Client: Which surface does this minibinder cover on the polymerase nucleotidyl transferase domain-containing protein from Kiloniella?

The target is: MTGNTAKKRHSYEQVLNCLSISELLADVDYEVIGTPPLGIDIADSDIDISCFSSVPDALAQKLSTALTDHKDLSQRTLSFPPYKTELLSFTFMEWLIEFFIQDRSLKDQFGVRHFLLERRLLSLLGSKFIQQLIRLKQQGMKTEPAFAKLLGITGDPYINLLSLEDLSDQKIKQLLPCSLK

The starting binder is: MRFKKLSEKEKKEIDKKLEEFVKNKDFKKALKIIAKYGYGEKSEKYVKQVFEEVPELFDPNGSEVILSLSDFSDSDKKILIDARLLYQEYLKSQ

This is the structural model for those sequences.
Amino acid sequence: MTGNTAKKRHSYEQVLNCLSISELLADVDYEVIGTPPLGIDIADSDIDISCFSSVPDALAQKLSTALTDHKDLSQRTLSFPPYKTELLSFTFMEWLIEFFIQDRSLKDQFGVRHFLLERRLLSLLGSKFIQQLIRLKQQGMKTEPAFAKLLGITGDPYINLLSLEDLSDQKIKQLLPCSLK
Amino acid sequence: MRFKKLSEKEKKEIDKKLEEFVKNKDFKKALKIIAKYGYGEKSEKYVKQVFEEVPELFDPNGSEVILSLSDFSDSDKKILIDARLLYQEYLKSQ
Repeated sequence: MTGNTAKKRHSYEQVLNCLSISELLADVDYEVIGTPPLGIDIADSDIDISCFSSVPDALAQKLSTALTDHKDLSQRTLSFPPYKTELLSFTFMEWLIEFFIQDRSLKDQFGVRHFLLERRLLSLLGSKFIQQLIRLKQQGMKTEPAFAKLLGITGDPYINLLSLEDLSDQKIKQLLPCSLK
Repeated sequence: MRFKKLSEKEKKEIDKKLEEFVKNKDFKKALKIIAKYGYGEKSEKYVKQVFEEVPELFDPNGSEVILSLSDFSDSDKKILIDARLLYQEYLKSQ
């Protein structure tokens, strides 16, 4: 048995504050998405920041300039017509941080749609569901597959989980197996 | 800080490689190009052909096929998932 307790990473909120994200993106339509703001992150979860820009490469350049002290900063430029996407990533305070910048409005970006739906599901489905979700993720399952498995949704989880966006809260609760209530 | 930005010549070479891989039905190599670089508008039809031709990626009833591709990193899979969702949106608009 080791005599040391492993150090926990700083919270994602502390990391965002140290990076002054709210000031850096003050004039930018952005959302912090993914598992940390949902409260279901695991030890190797990332911090994901989705941004809208009508000129993604200009925003990426502004961020790269502001983040120049992070020597591991990397950038990928992707074109998936009709959209242009810039990804910036670096490690800071033991978190992998990724900016996803696209010339598509936030509400339509798939990462944001999954995040908003998942936030709604967590508010509706209760602590037994959440405990089992975290268990599946700790076993290596990705977030959307884990939601789909527990809700009995078959097929491609990334596509089929989004079908719940149009369901009422009551219909969503009806998907929950009795064992998870 | 190091950035790799593709020249217009490099973009054309990548688009040509993507076309060649799709024509030869080397879909894993095509997917690796898509994950690393995306694709240009001239190559869009070849990307849609990849999503049409590889059933394990394109089960419209929600296959987890992209996640089972052992040759791809988690980052590559996230990018391919996004591209596939965009293709599914295109199908719904037809």

Consultant: It covers a strand and loop around target R76 to P81, and a hydrophobic patch formed by target F110, Y158 and I159. All structures and outcomes here are model predictions, untested by experiment.

Client: Would a variant with F3H, D76T, I79Y and I81V lose grip?

Consultant: Yes, its predicted grip loosens greatly. The replacements disturb binder D76's salt bridge to target R76, and hydrophobic contacts such as I79's with target L78, F80 and L87. No reliable pose emerges to identify a culprit.

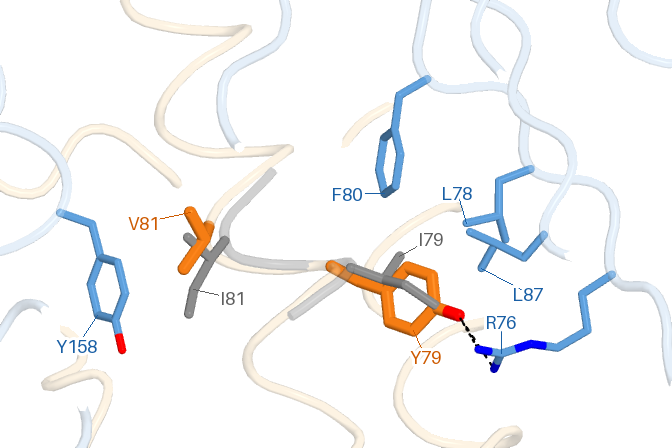
Binder I79Y and I81V, with old side chains gray, new ones orange, and target R76, L78, F80, L87 and Y158 blue. Dashes in these pictures mark polar contacts in a single prediction; some don't hold up in repeat predictions, and the text doesn't count them.

Client: Is P60M worth synthesizing for tighter binding?

Consultant: Likely yes: predicted binding improves, making this the running best. Neither residue holds a steady target contact from this loop, so the contacts don't explain the gain.

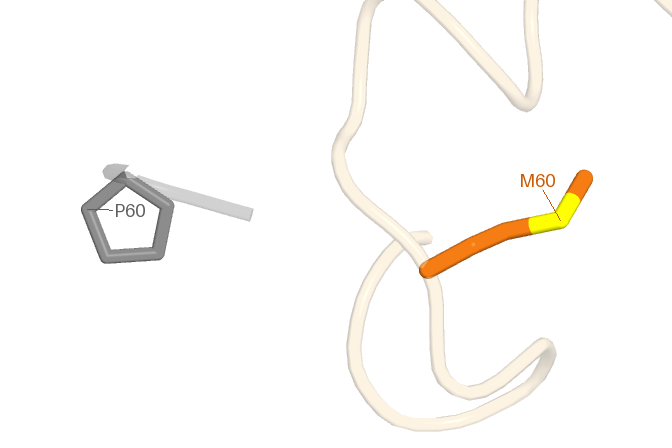
Binder P60M, with the old binder overlaid on the new pose.

Client: Is binding enhanced by F3I, A35G, A83V and L85K?

Consultant: No, it is predicted to be greatly diminished, with no dependable pose. Binder L85 nestles against target F110, Y158 and I159, where a charge is plausibly unwelcome, but this step doesn't isolate it.

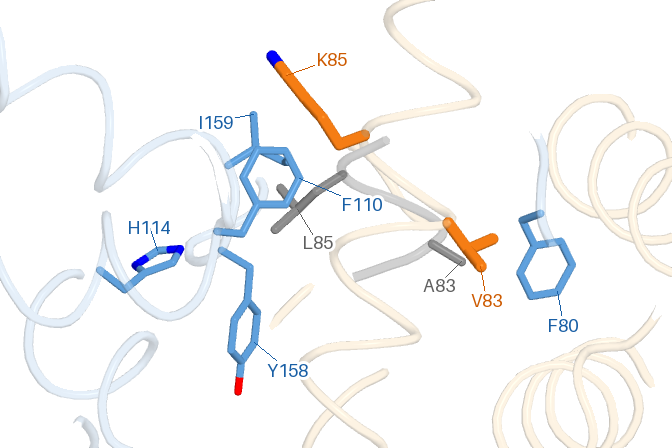
Binder L85K and A83V with target F80, F110, Y158 and I159.

Client: What would you expect from K29G, G40S, M60P and D82N?

Consultant: Expect roughly unchanged binding, so the running best stands. The restored proline meets target G155, while binder S63 loses its hydrogen bonds to target D156. Binder N82, like the aspartate, only grazes target F100. Gains and losses may cancel.

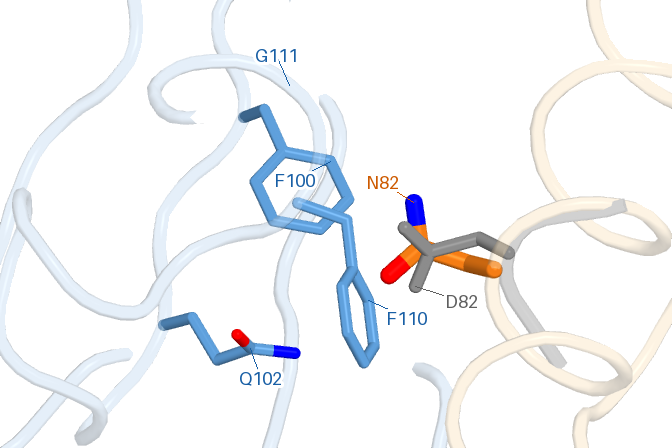
Binder D82N with target F100, Q102 and F110.

Client: Would K9E, E44A, N61Y and L86A loosen the grip?

Consultant: Yes, severely, in the prediction. Binder L86 spans target F80, Y83 and F110, whereas the short alanine reaches only F80. Binder position 61 also loses target D156, so the blame may be shared.

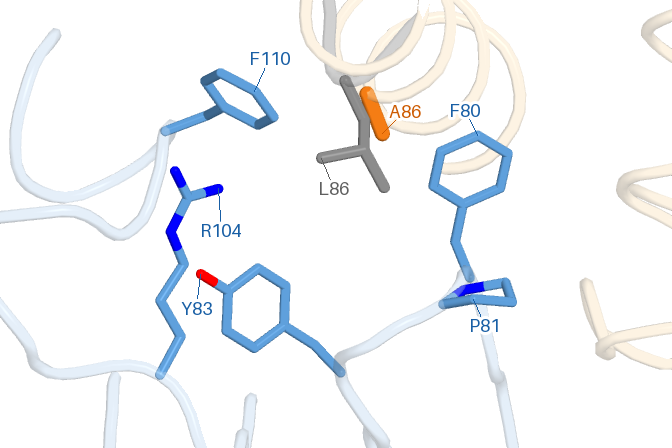
Binder L86A with target F80, Y83 and F110.

Client: Is L67A with I81F worth making?

Consultant: No, it is predicted to bind worse. Binder I81 rests against target Y158, which phenylalanine merely brushes, and A67 gives up leucine's light contacts. The binder shifts, perhaps because this pair fits less snugly around Y158.

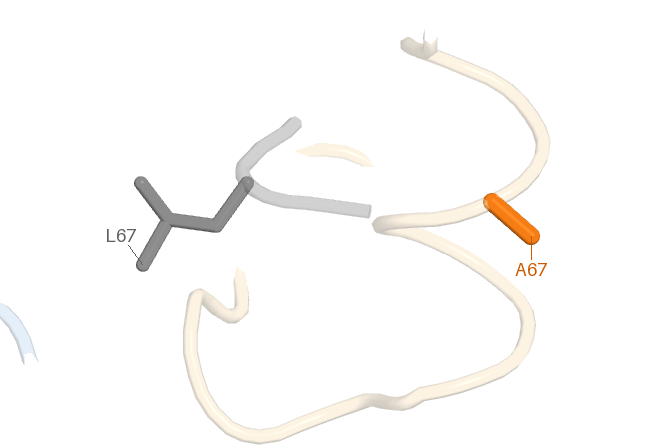
Binder L67A, with the old binder overlaid on the new pose.

Client: Do Y39F, D74E, A83Q and L86S enhance binding?

Consultant: No, computed binding falls steeply. Binder F39 still makes backbone hydrogen bonds but leaves target F80 and P81, and S86 loses target Y83 and F110. Binder E74 preserves the salt bridge to target K142, so lost packing seems the likelier cause.

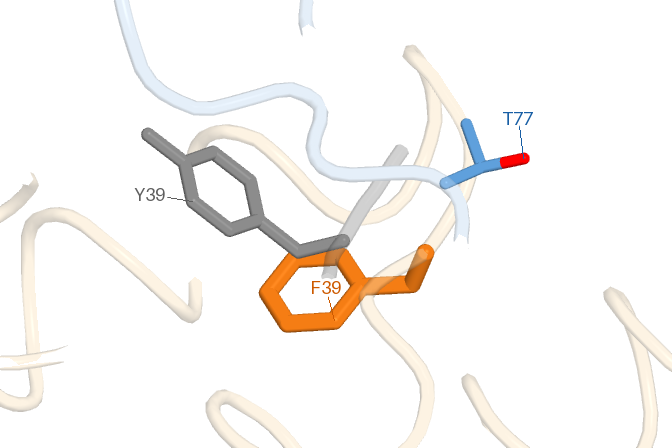
Binder Y39F near target T77, with the old binder overlaid on the new pose.

Client: What should I expect from K36A and L85F?

Consultant: Expect weaker binding, likely. Binder F85 reaches target L162 but loses Y158, suggesting that a flat ring suits this patch less well than leucine. Binder position 36 skims target R76 and L78 either way, though it may contribute.

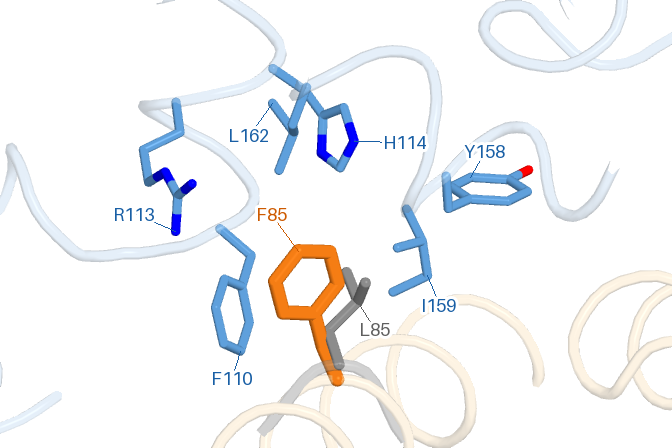
Binder L85F with target F110, Y158, I159 and L162.

Client: Would L85V alone cost any grip?

Consultant: Yes, the modelled grip loosens. Valine keeps target F110 and Y158 but falls short of I159. Of the residues tried, only leucine is seen to touch all three, so length and shape appear to matter alongside hydrophobicity.

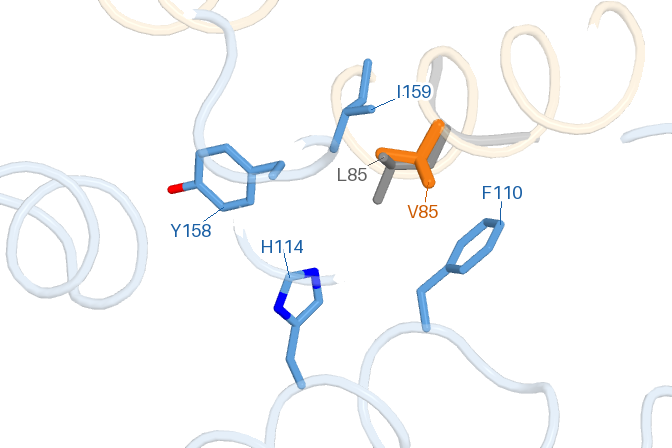
Binder L85V with target F110, Y158 and I159.

Client: Is L86S by itself worth synthesizing?

Consultant: No, expect it to bind worse. The small, polar serine trades leucine's three aromatic partners for a glancing contact with target F110. The binder shifts, bringing its D74 near the like-charged target D46. In this setting, nothing seems to make up for the lost packing.

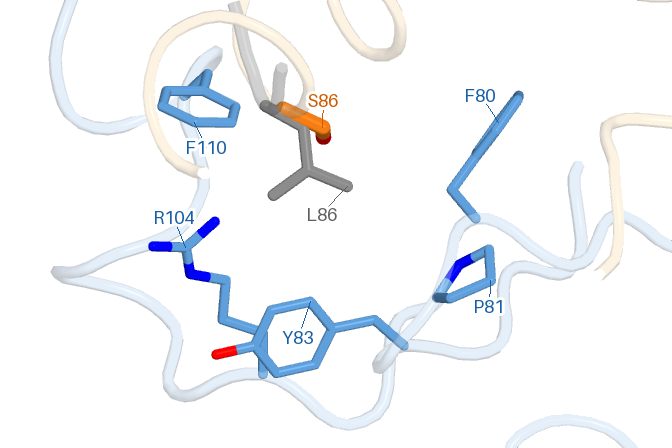
Binder L86S with target F80, Y83 and F110.

Client: Is binding enhanced by M1D, K36V, Y39S and A83I?

Consultant: No, the prediction has it diminished. Without its ring, binder position 39 loses target F80 and P81, and D1 leaves target K71. Binder I83 adds target L78, but in the altered pose I79 loses both L78 and F80. No single cause stands out.

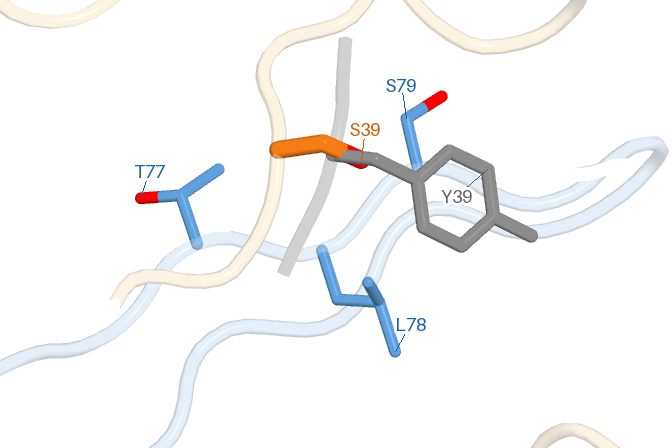
Binder Y39S with target T77, L78 and S79, the old binder overlaid on the new pose.

Client: What would M1R, I34M, I79W and Y90F do?

Consultant: Expect much weaker binding. Binder W79 keeps target L78 and L87 but loses F80, and binder Y39 loses its backbone hydrogen bonds to target S79 as the pose moves. Tryptophan may be too bulky here, though the other replacements cloud that reading.

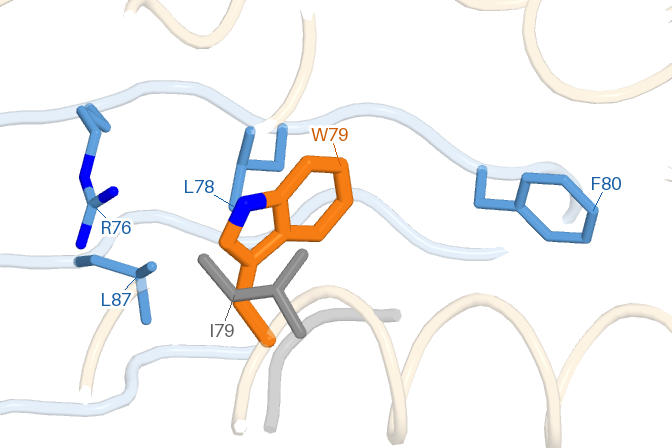
Binder I79W with target L78, F80 and L87.

Client: Would a variant with Y37N, G40S, D82N and A83L lose grip?

Consultant: No, its predicted grip tightens, and it becomes the running best. Binder N82 now sits against target F100, and L83 offers target F80 more hydrophobic surface than alanine. The binder resettles, moving Y39's backbone pairing from target S79 to T77, while N37 and S40 touch only lightly. G40S and D82N also appear in the neutral step, which hints at A83L or Y37N without isolating either.

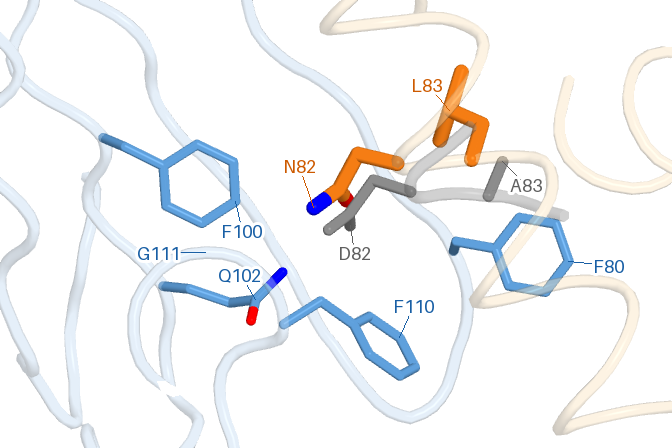
Binder D82N and A83L with target F80, F100 and F110.

Client: On that design, is F58N with L86S worth making?

Consultant: Yes, likely: predicted binding improves, giving a new running best. Binder S86 keeps target F80 but loses Y83 and F110, position 58 has no lasting contact either way, and Y39 gains a hydrogen bond to target L78's backbone. That hardly explains the gain, given the earlier L86S step. Perhaps binder L83 now covers F80 well enough to spare L86, or perhaps F58N is responsible.

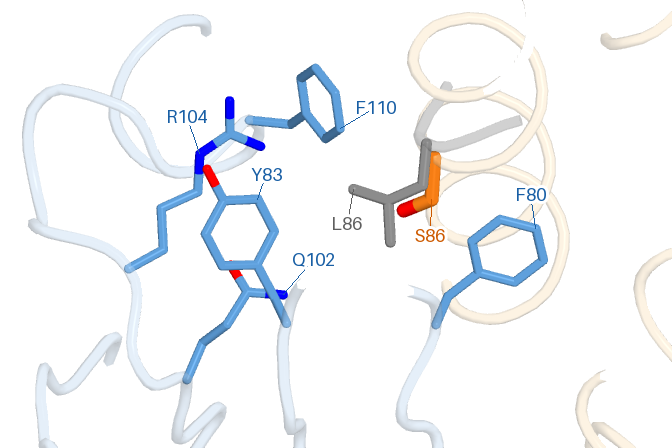
Binder L86S with target F80, Y83, R104 and F110.

Client: Do M1R, E44K, Y46F and D74E enhance binding?

Consultant: No, modelled binding is diminished. Binder R1 only skims target K71, where methionine lies against K71 and D72. Binder K44 loses target S79, and nearby E41 loses its salt bridge to target K84, possibly through the charge reversal. Binder E74 still pairs with target K142.

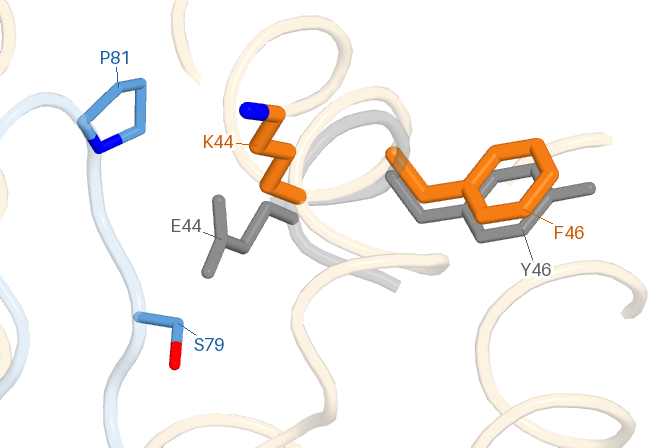
Binder E44K and Y46F with target S79 and P81.

Client: Which design comes out best overall?

Consultant: The one carrying P60M, Y37N, G40S, D82N, A83L, F58N and L86S, predicted to bind far better than the start: MRFKKLSEKEKKEIDKKLEEFVKNKDFKKALKIIAKNGYSEKSEKYVKQVFEEVPELNDMNGSEVILSLSDFSDSDKKILINLRLSYQEYLKSQ

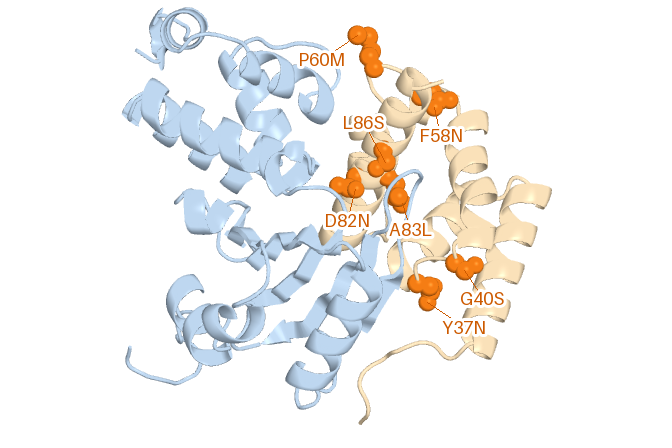
The final complex, with the target pale blue, the binder pale orange and changed side chains as orange spheres.

Client: So what does this target want from a binder?

Consultant: The predictions favor a helix presenting medium-sized aliphatic side chains: binder I79 against target L78 and L87, I81 against Y158, L83 against F80, and L85 across F110, Y158 and I159. Neutral binder N82 meets target F100.

Around this core, they favor complementary charges: binder D74 with target K142, K78 with D46, D48 and E98, R84 with D156, E89 with R104, and E41 with K84. Binder Y39 fastens target T77 to S79 through hydrogen bonds and packing.

They disfavor shortening binder L85 and, on evidence from combined replacements, a charge at 85, aromatic rings at 79, 81 or 85, and replacing Y39. Position 86 depends on context: leucine is favored in the earlier design, and serine succeeds only alongside F58N in the design carrying L83.